Interviewer: The target is the Group-specific protein from Bacillales.

Target sequence: MRTVEEYLHYLKGKGFLFQEDAIGFIFFGKHYTNASDEMMNTAIELTLKAQKSFDGSFYMSLLETFIANEIHTRQAAIDFVTEQDLLVI

Starting minibinder: SAEELFKSLIKYIKKSGVTARTVKKKAKKSGAKSFKDFLYALLSLVPDEDKKEVEEIIKEILKEMQ

Computed backbone of the complex, before any changes:
């Protein structure tokens, strides 16, 4: 069970800090792209792996790229970014 | 609620005919500063007849986040 709120709580328990600006970008990206919680969580995960912290513009770029390329699952998103060499994973 | 406010904001942005590329560019440029700066940058993309309503939505969003 993985709402964005539950995932953020989990990440905070792992030591990741999310400022209010990060929350604003997350909600904006969700509604702009109409992304599922699975895709939201995937974009957050990959942003943190690539940037070591939450970067709102990077997060939104990932989300929009996933939707524009018809990517709707976590595994497909990981395969896409690996294939495109977009992140150091 | 903040969720309804975001949906309203995005409805205006999409209505204006602003492309996803332009939104990405604004997010990238303003994302290094603050979310507040990003929202006001988006306001510049809105047609003049809608700017007043959109600015009120932005103010409400920022209040809900405090």
């Amino acid at each position: 069970m993985r709402t964005v709120e539950e995932y953020l709580h989990y990440l905070k328990g792992k030591g990741f800090l999310f400022q209010e600006d990060a929350i604003g970008f997350i909600f904006f990206g969700k509604h702009y792209t109409n992304a599922s919680d699975e895709m939201m969580n995937t974009a957050i995960e990959l942003t943190l792996k690539a940037q070591k912290s939450f970067d709102g513009s990077f997060y939104m770029s990932l989300l929009e790229t996933f939707i524009a390329n018809e990517i709707h699952t976590r595994q497909a998103a990981i395969d896409f970014v690996t294939e495109q060499d977009l992140l150091v994973i | 609620s903040a969720e309804e406010l975001f949906k309203s904001l995005i409805k205006y942005i999409k209505k204006s005919g602003v492309t996803a590329r332009t939104v990405k560019k604004k997010a990238k440029k303003s994302g290094a500063k603050s979310f507040k700066d990003f929202l006001y940058a988006l306001l510049s993309l809105v047609p003049d007849e809608d700017k007043k309503e959109v600015e009120e939505i932005i103010k409400e969003i920022l209040k809900e986040m405090q």

Designer: Every structure here is a computer prediction, and every outcome is calculated at its interface rather than measured.

Interviewer: What does I10Y do in the binder's first helix?

Designer: It ranks far worse than the starting sequence. I10 rests against the target's F28, H31 and Y32, and with tyrosine there the binder cannot be placed reliably. A large ring probably does not fit among those three rings, so isoleucine stays.

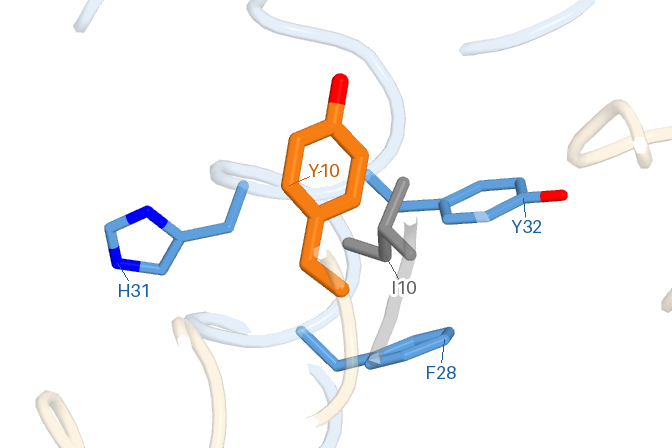
I10Y, with the old side chain in gray, the new one in orange, and target residues F28, H31 and Y32 in blue. The close-ups each come from a single predicted structure, whose polar contacts are dashed; a bond that most other predictions lack is treated as absent in the text.

Interviewer: How about L9F+A20H+S34W?

Designer: That scores below the parent sequence and is dropped. Binder L9 lies against target F28, while A20 in helix 2 and S34 in a loop only graze the target. All three grow, so crowding is plausible, but the predicted complex is too uncertain to single one out.

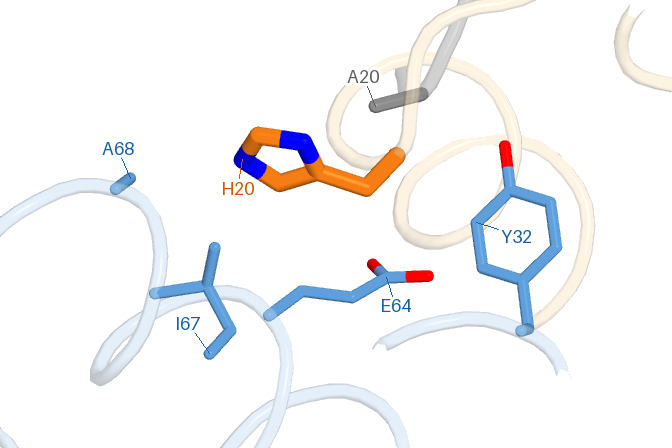
A20H near target residues Y32, E64, I67 and A68.

Interviewer: And F35Y, in helix 3?

Designer: It ranks far worse, so phenylalanine stays. Binder F35 nestles against the target's D21, G24, F25 and F28, and the variant has no dependable binding position. Glycine lets a ring come close to a helix backbone, which may leave little room for an added hydroxyl.

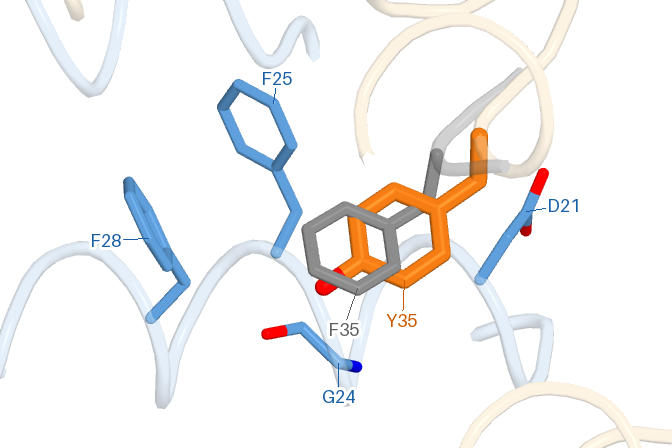
F35Y beside target residues D21, G24, F25 and F28.

Interviewer: What happens with K7A, in helix 1?

Designer: The ranking hardly moves, and the mutation is not adopted. Alanine gives up most of the lysine's contact with target H31, and binder A27 leaves target M60, but binder E3 gains a hydrogen bond to H31. The long side chain seems dispensable.

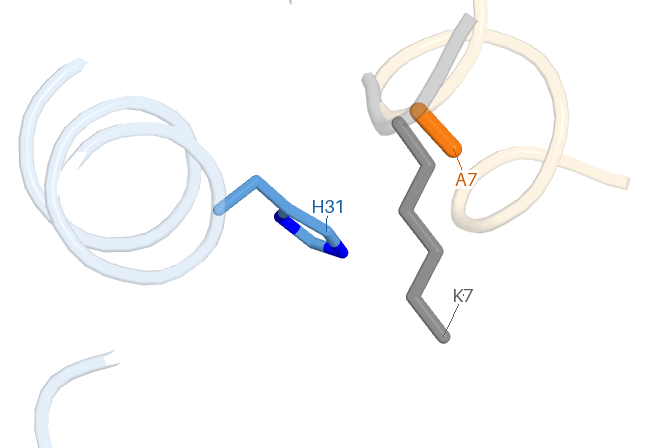
K7A next to target H31.

Interviewer: What about I10V+A32K+S34N?

Designer: This variant ranks better and becomes the parent sequence. Valine, still branched and hydrophobic but smaller, keeps the contacts with target F28, H31 and Y32. In the binder's loop, K32 reaches target D55, which alanine did not, and their opposite charges may help. Binder N34, like the serine, only brushes target D21 and F25. No one mutation can take the credit.

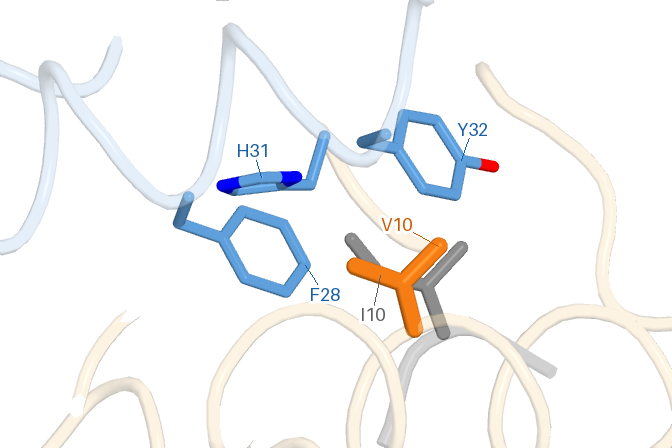
I10V among target residues F28, H31 and Y32.

Interviewer: Does L42I, in helix 3, change anything?

Designer: It scores about level with the parent sequence, so leucine remains. Both isomers touch target F28, which suggests some freedom in hydrophobic shape here. Other shifts, including a hydrogen bond from the backbone of binder A20 to target Y32, bring no net benefit.

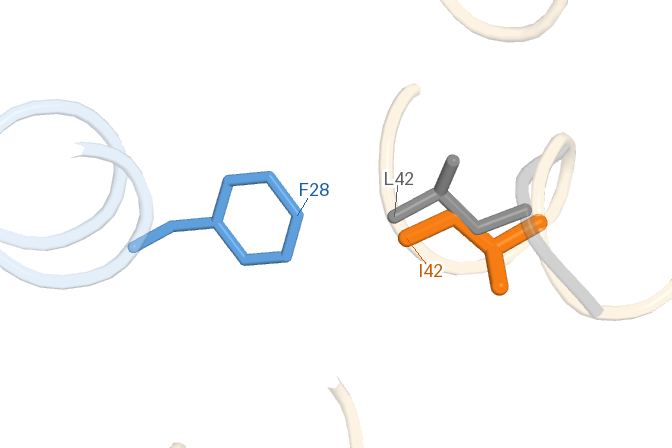
L42I beside target F28.

Interviewer: And K33L, in the loop?

Designer: The result is essentially a tie, and leucine is not kept. Lysine skims target D21 and leucine skims target F25, so neither has much hold. Elsewhere, target Y32 trades its contact with binder V23 for ones with I13 and V18.

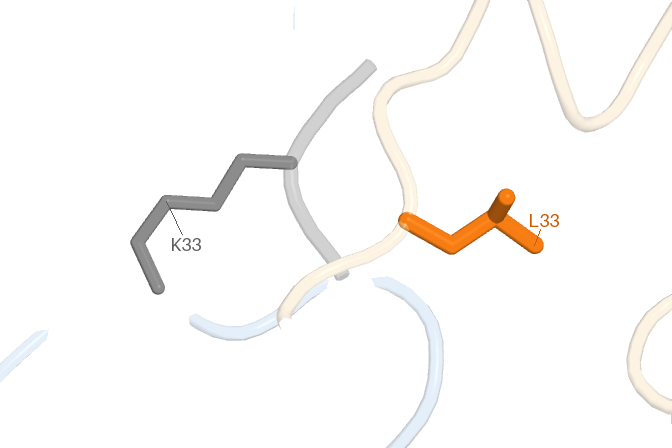
K33L, with the old binder laid onto the new pose and no target residue close enough to draw.

Interviewer: How does E3P+K7Y+V10E+V23W fare?

Designer: It falls far below the parent sequence and is discarded. No trustworthy complex emerges, so the old contacts are the only guide. Proline cannot reproduce binder E3's salt bridge to target K30, V10E puts a charge against an aromatic patch, and V23W adds bulk by target F28 and Y32, as K7Y does by H31. Any of these could contribute.

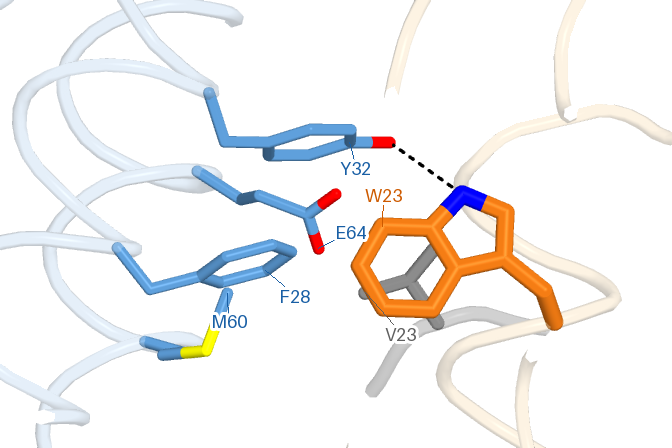
V23W with target residues F28, Y32, M60 and E64.

Interviewer: What does K33N do?

Designer: It scores above the parent sequence and is carried forward. Where lysine hardly reached the target, asparagine sits against target F54 and hydrogen bonds to its backbone. Binder K24 also picks up contact with target E64. A short amide seems to suit this target loop, offering a bond that leucine's side chain cannot make.

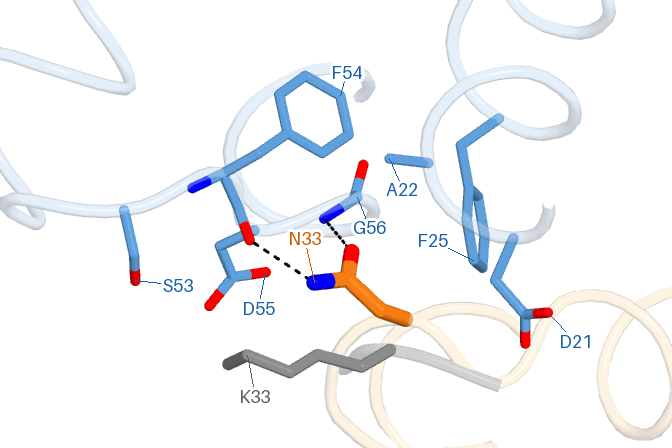
K33N with target residues D21, F25, S53, F54, D55 and G56.

Interviewer: And E3Q+K7A+K24V+S30A?

Designer: That ranks better, and all four enter the parent sequence. In helix 2, V24 gives up lysine's salt bridge to target E64 but still touches S61 and E64 and adds M60, a natural hydrophobic partner. Binder Q3 hydrogen bonds to target H31, while the salt bridge to target K30 goes. Binder A7 and A30 make little or no contact. Those salt bridges appear expendable, though the source of the gain is not isolated.

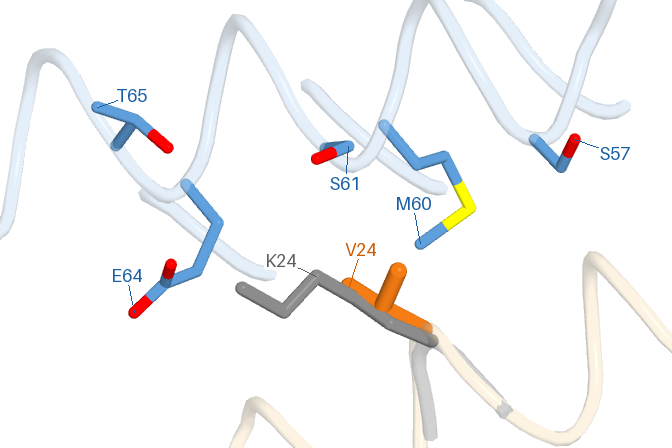
K24V facing target residues S57, M60, S61 and E64.

Interviewer: What comes of K14I+F38W+L42Y?

Designer: It ranks far worse and is set aside. Isoleucine loses the hydrogen bond from binder K14 to the backbone of target Y32, and Y42 loses leucine's contact with target F28. Binder W38 still meets target F25 and F28, but binder V23 comes away from F28 and Y32. The lost bond, the larger rings or both may be responsible.

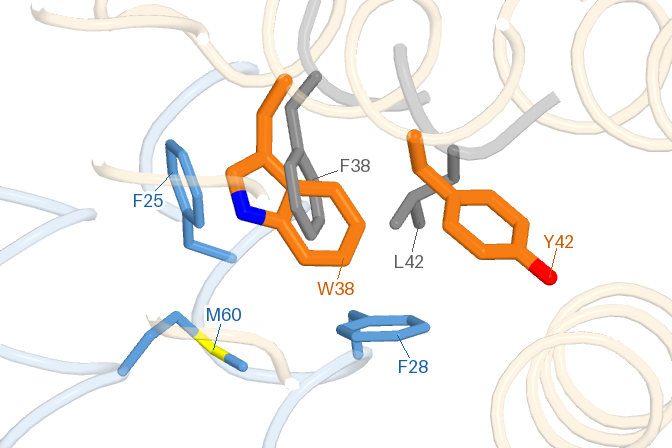
F38W and L42Y with target residues F25, F28 and M60.

Interviewer: How about V24W+N34I+F38Y?

Designer: This one scores far below the parent sequence, which stands. Binder W24 spreads over target S57, F58, M60 and S61 but leaves E64, while I34 and Y38 keep their predecessors' partners. Binder A27 and K28 lose target S57, and K32 loses its hydrogen bond to target S53. Added bulk may displace that stretch of the binder, though the mutations cannot be separated.

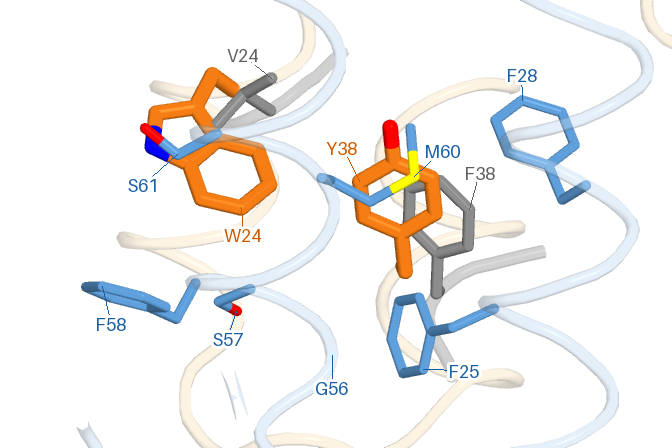
V24W and F38Y near target residues F25, F28, S57, F58, M60 and S61.

Interviewer: And Q3L+A20R+F35Y?

Designer: It ranks far worse, and none of it is kept. Binder L3 touches target F27 but loses glutamine's hydrogen bond to H31. Yet R20 gains a salt bridge to target E64, and Y35 bonds to the backbone of target G24, although its own backbone bond to D21 goes. These contacts do not readily explain the drop. F35Y is a suspect because it did so poorly alone.

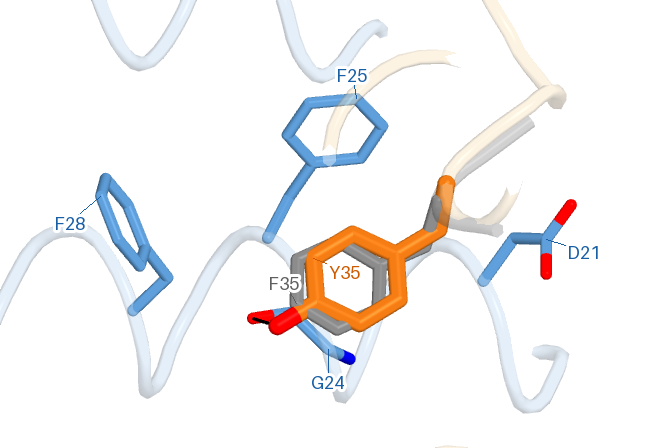
F35Y among target residues D21, G24, F25 and F28.

Interviewer: Where does Q3N+F6L+D48E land?

Designer: About even with the parent sequence, which is retained. Binder N3 still hydrogen bonds to target H31, and L6 in helix 1 covers target F27, F28 and H31 as phenylalanine did, so a ring seems unnecessary there. Position 48, in helix 4, stays off the target with either acid.

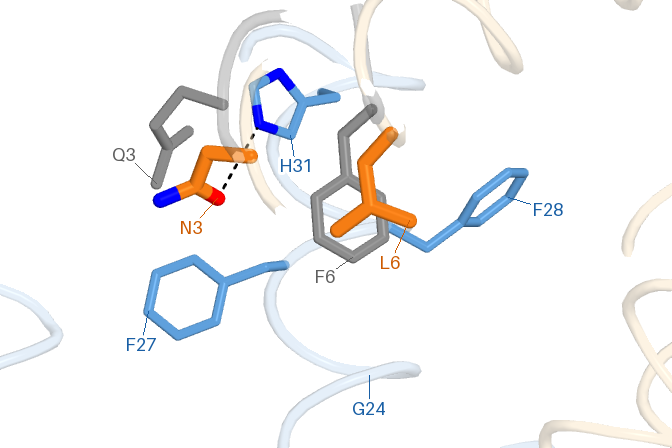
F6L and Q3N with target residues G24, F27, F28 and H31.

Interviewer: What about E60L, also in helix 4?

Designer: It makes no real difference and is left out. Neither residue has a lasting contact with the target, so the extra hydrophobic surface presumably has nothing to offer the interface.

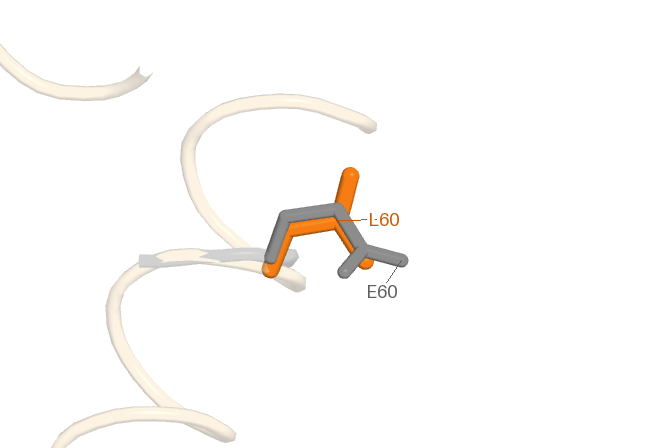
E60L, with no target residue near enough to show.

Interviewer: And K28R, in helix 2?

Designer: The variant ranks about the same, so the parent sequence is unchanged. Lysine leans on target S57, whereas arginine only grazes S57 and S61. The charge is preserved, and the looser contact seems to cost little.

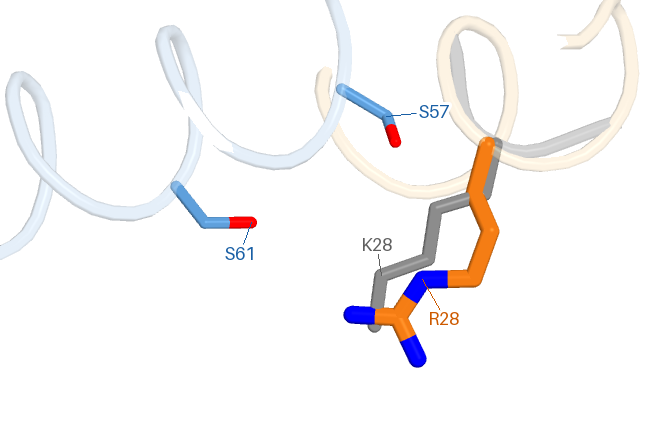
K28R near target residues S57 and S61.

Interviewer: How does F6L+K28A+K32L do?

Designer: It scores below the parent sequence and is dropped. Binder L6 keeps the same partners, but A28 scarcely reaches target S57. L32 still touches target D55, without lysine's charge or its hydrogen bond to S53, and binder N33 lets go of target F54. A loosened loop is a plausible cause, since F6L was tolerated in another combination.

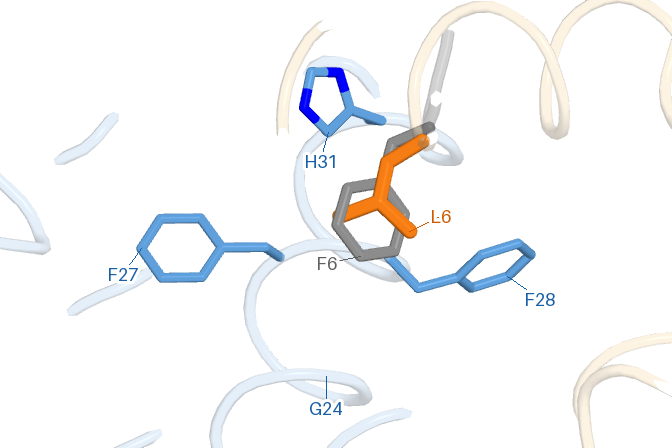
F6L beside target residues G24, F27, F28 and H31.

Interviewer: What about F6L+K28R+D37G?

Designer: It ranks better and becomes the parent sequence. Binder L6 holds target F27, F28 and H31, R28 has only a light touch on target S57 and S61, and position 37 in helix 3 has no stable target contact before or after. Binder K32 gains a hydrogen bond with target G56, backbone to backbone. F6L and K28R each appeared in neutral variants, so glycine may help the nearby loop settle, but D37G is never tested alone.

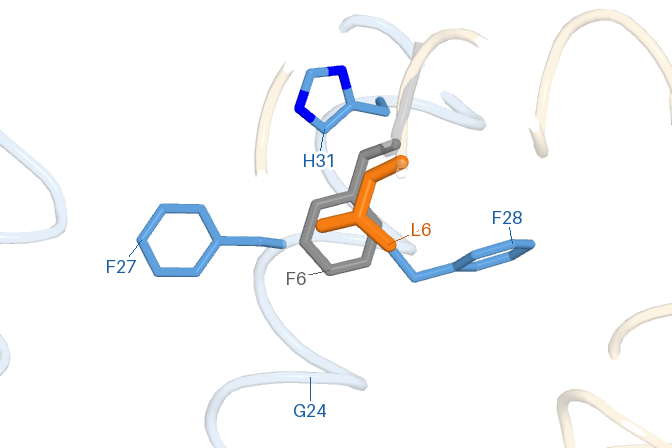
F6L with target residues G24, F27, F28 and H31.

Interviewer: And Q3H+L43Y+E64I?

Designer: That scores far below the parent sequence and is rejected. Histidine keeps the hydrogen bond to target H31, and binder positions 43 and 64 lie off the interface either way. Still, binder V23 loses target F28 and Y32 as I13 moves onto them. Altered packing within the binder may be to blame, but the mutated residues' own contacts give no explanation.

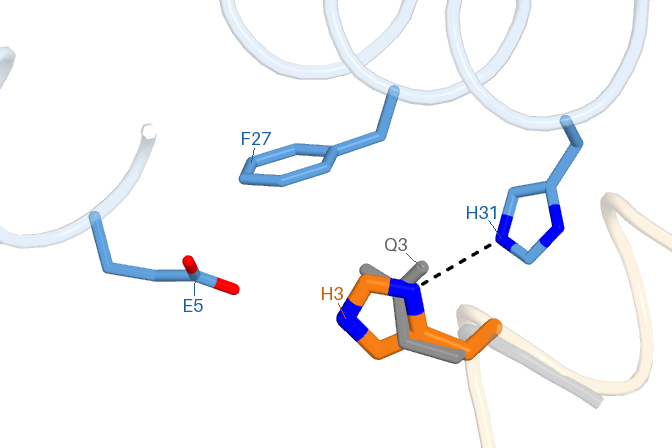
Q3H near target residues E5, F27 and H31.

Interviewer: Which design comes out best overall?

Designer: The one carrying E3Q+F6L+K7A+I10V+K24V+K28R+S30A+A32K+K33N+S34N+D37G. It ranks far better than the start, and its interface is predicted with confidence.

Final sequence: SAQELLASLVKYIKKSGVTARTVVKKARKAGKNNFKGFLYALLSLVPDEDKKEVEEIIKEILKEMQ

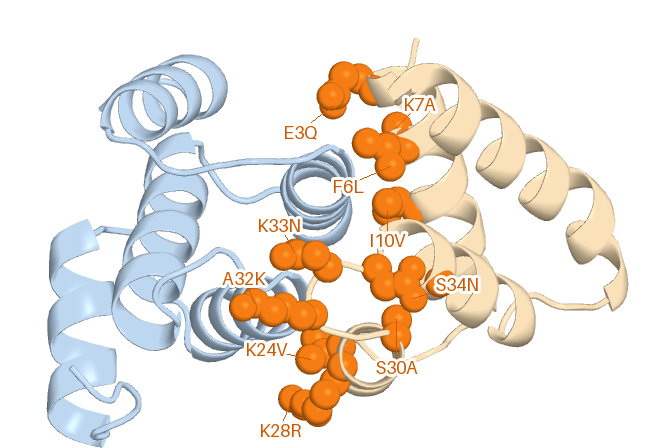
The final complex, with the target in pale blue, the binder in pale orange, and side chains that differ from the start as orange spheres.

Interviewer: So what does this target want from a binder?

Designer: The predictions favor closely fitted hydrophobic side chains over the target's F25, F27, F28, H31 and Y32. Target F28 is the hub, surrounded by binder L6, L9, V10, V23, F35, F38 and L42. Modest aliphatic residues serve at most of these positions, with phenylalanine at 35 and 38, and binder V24 extends the patch to target M60.

Around the edge, they favor polar groups that make hydrogen bonds: binder Q3 to target H31, K14 to the backbone of Y32, and K32 and N33 to the target loop from S53 to G56. Asparagine at 33 has the clearest support, because it improves the ranking on its own.

They disfavor tyrosine at binder positions 10 and 35. With less certainty, since the evidence comes from combined mutations, they also argue against a charge at 10, larger rings at 23, 24, 38 or 42, and hydrophobic replacements for K14 or K32.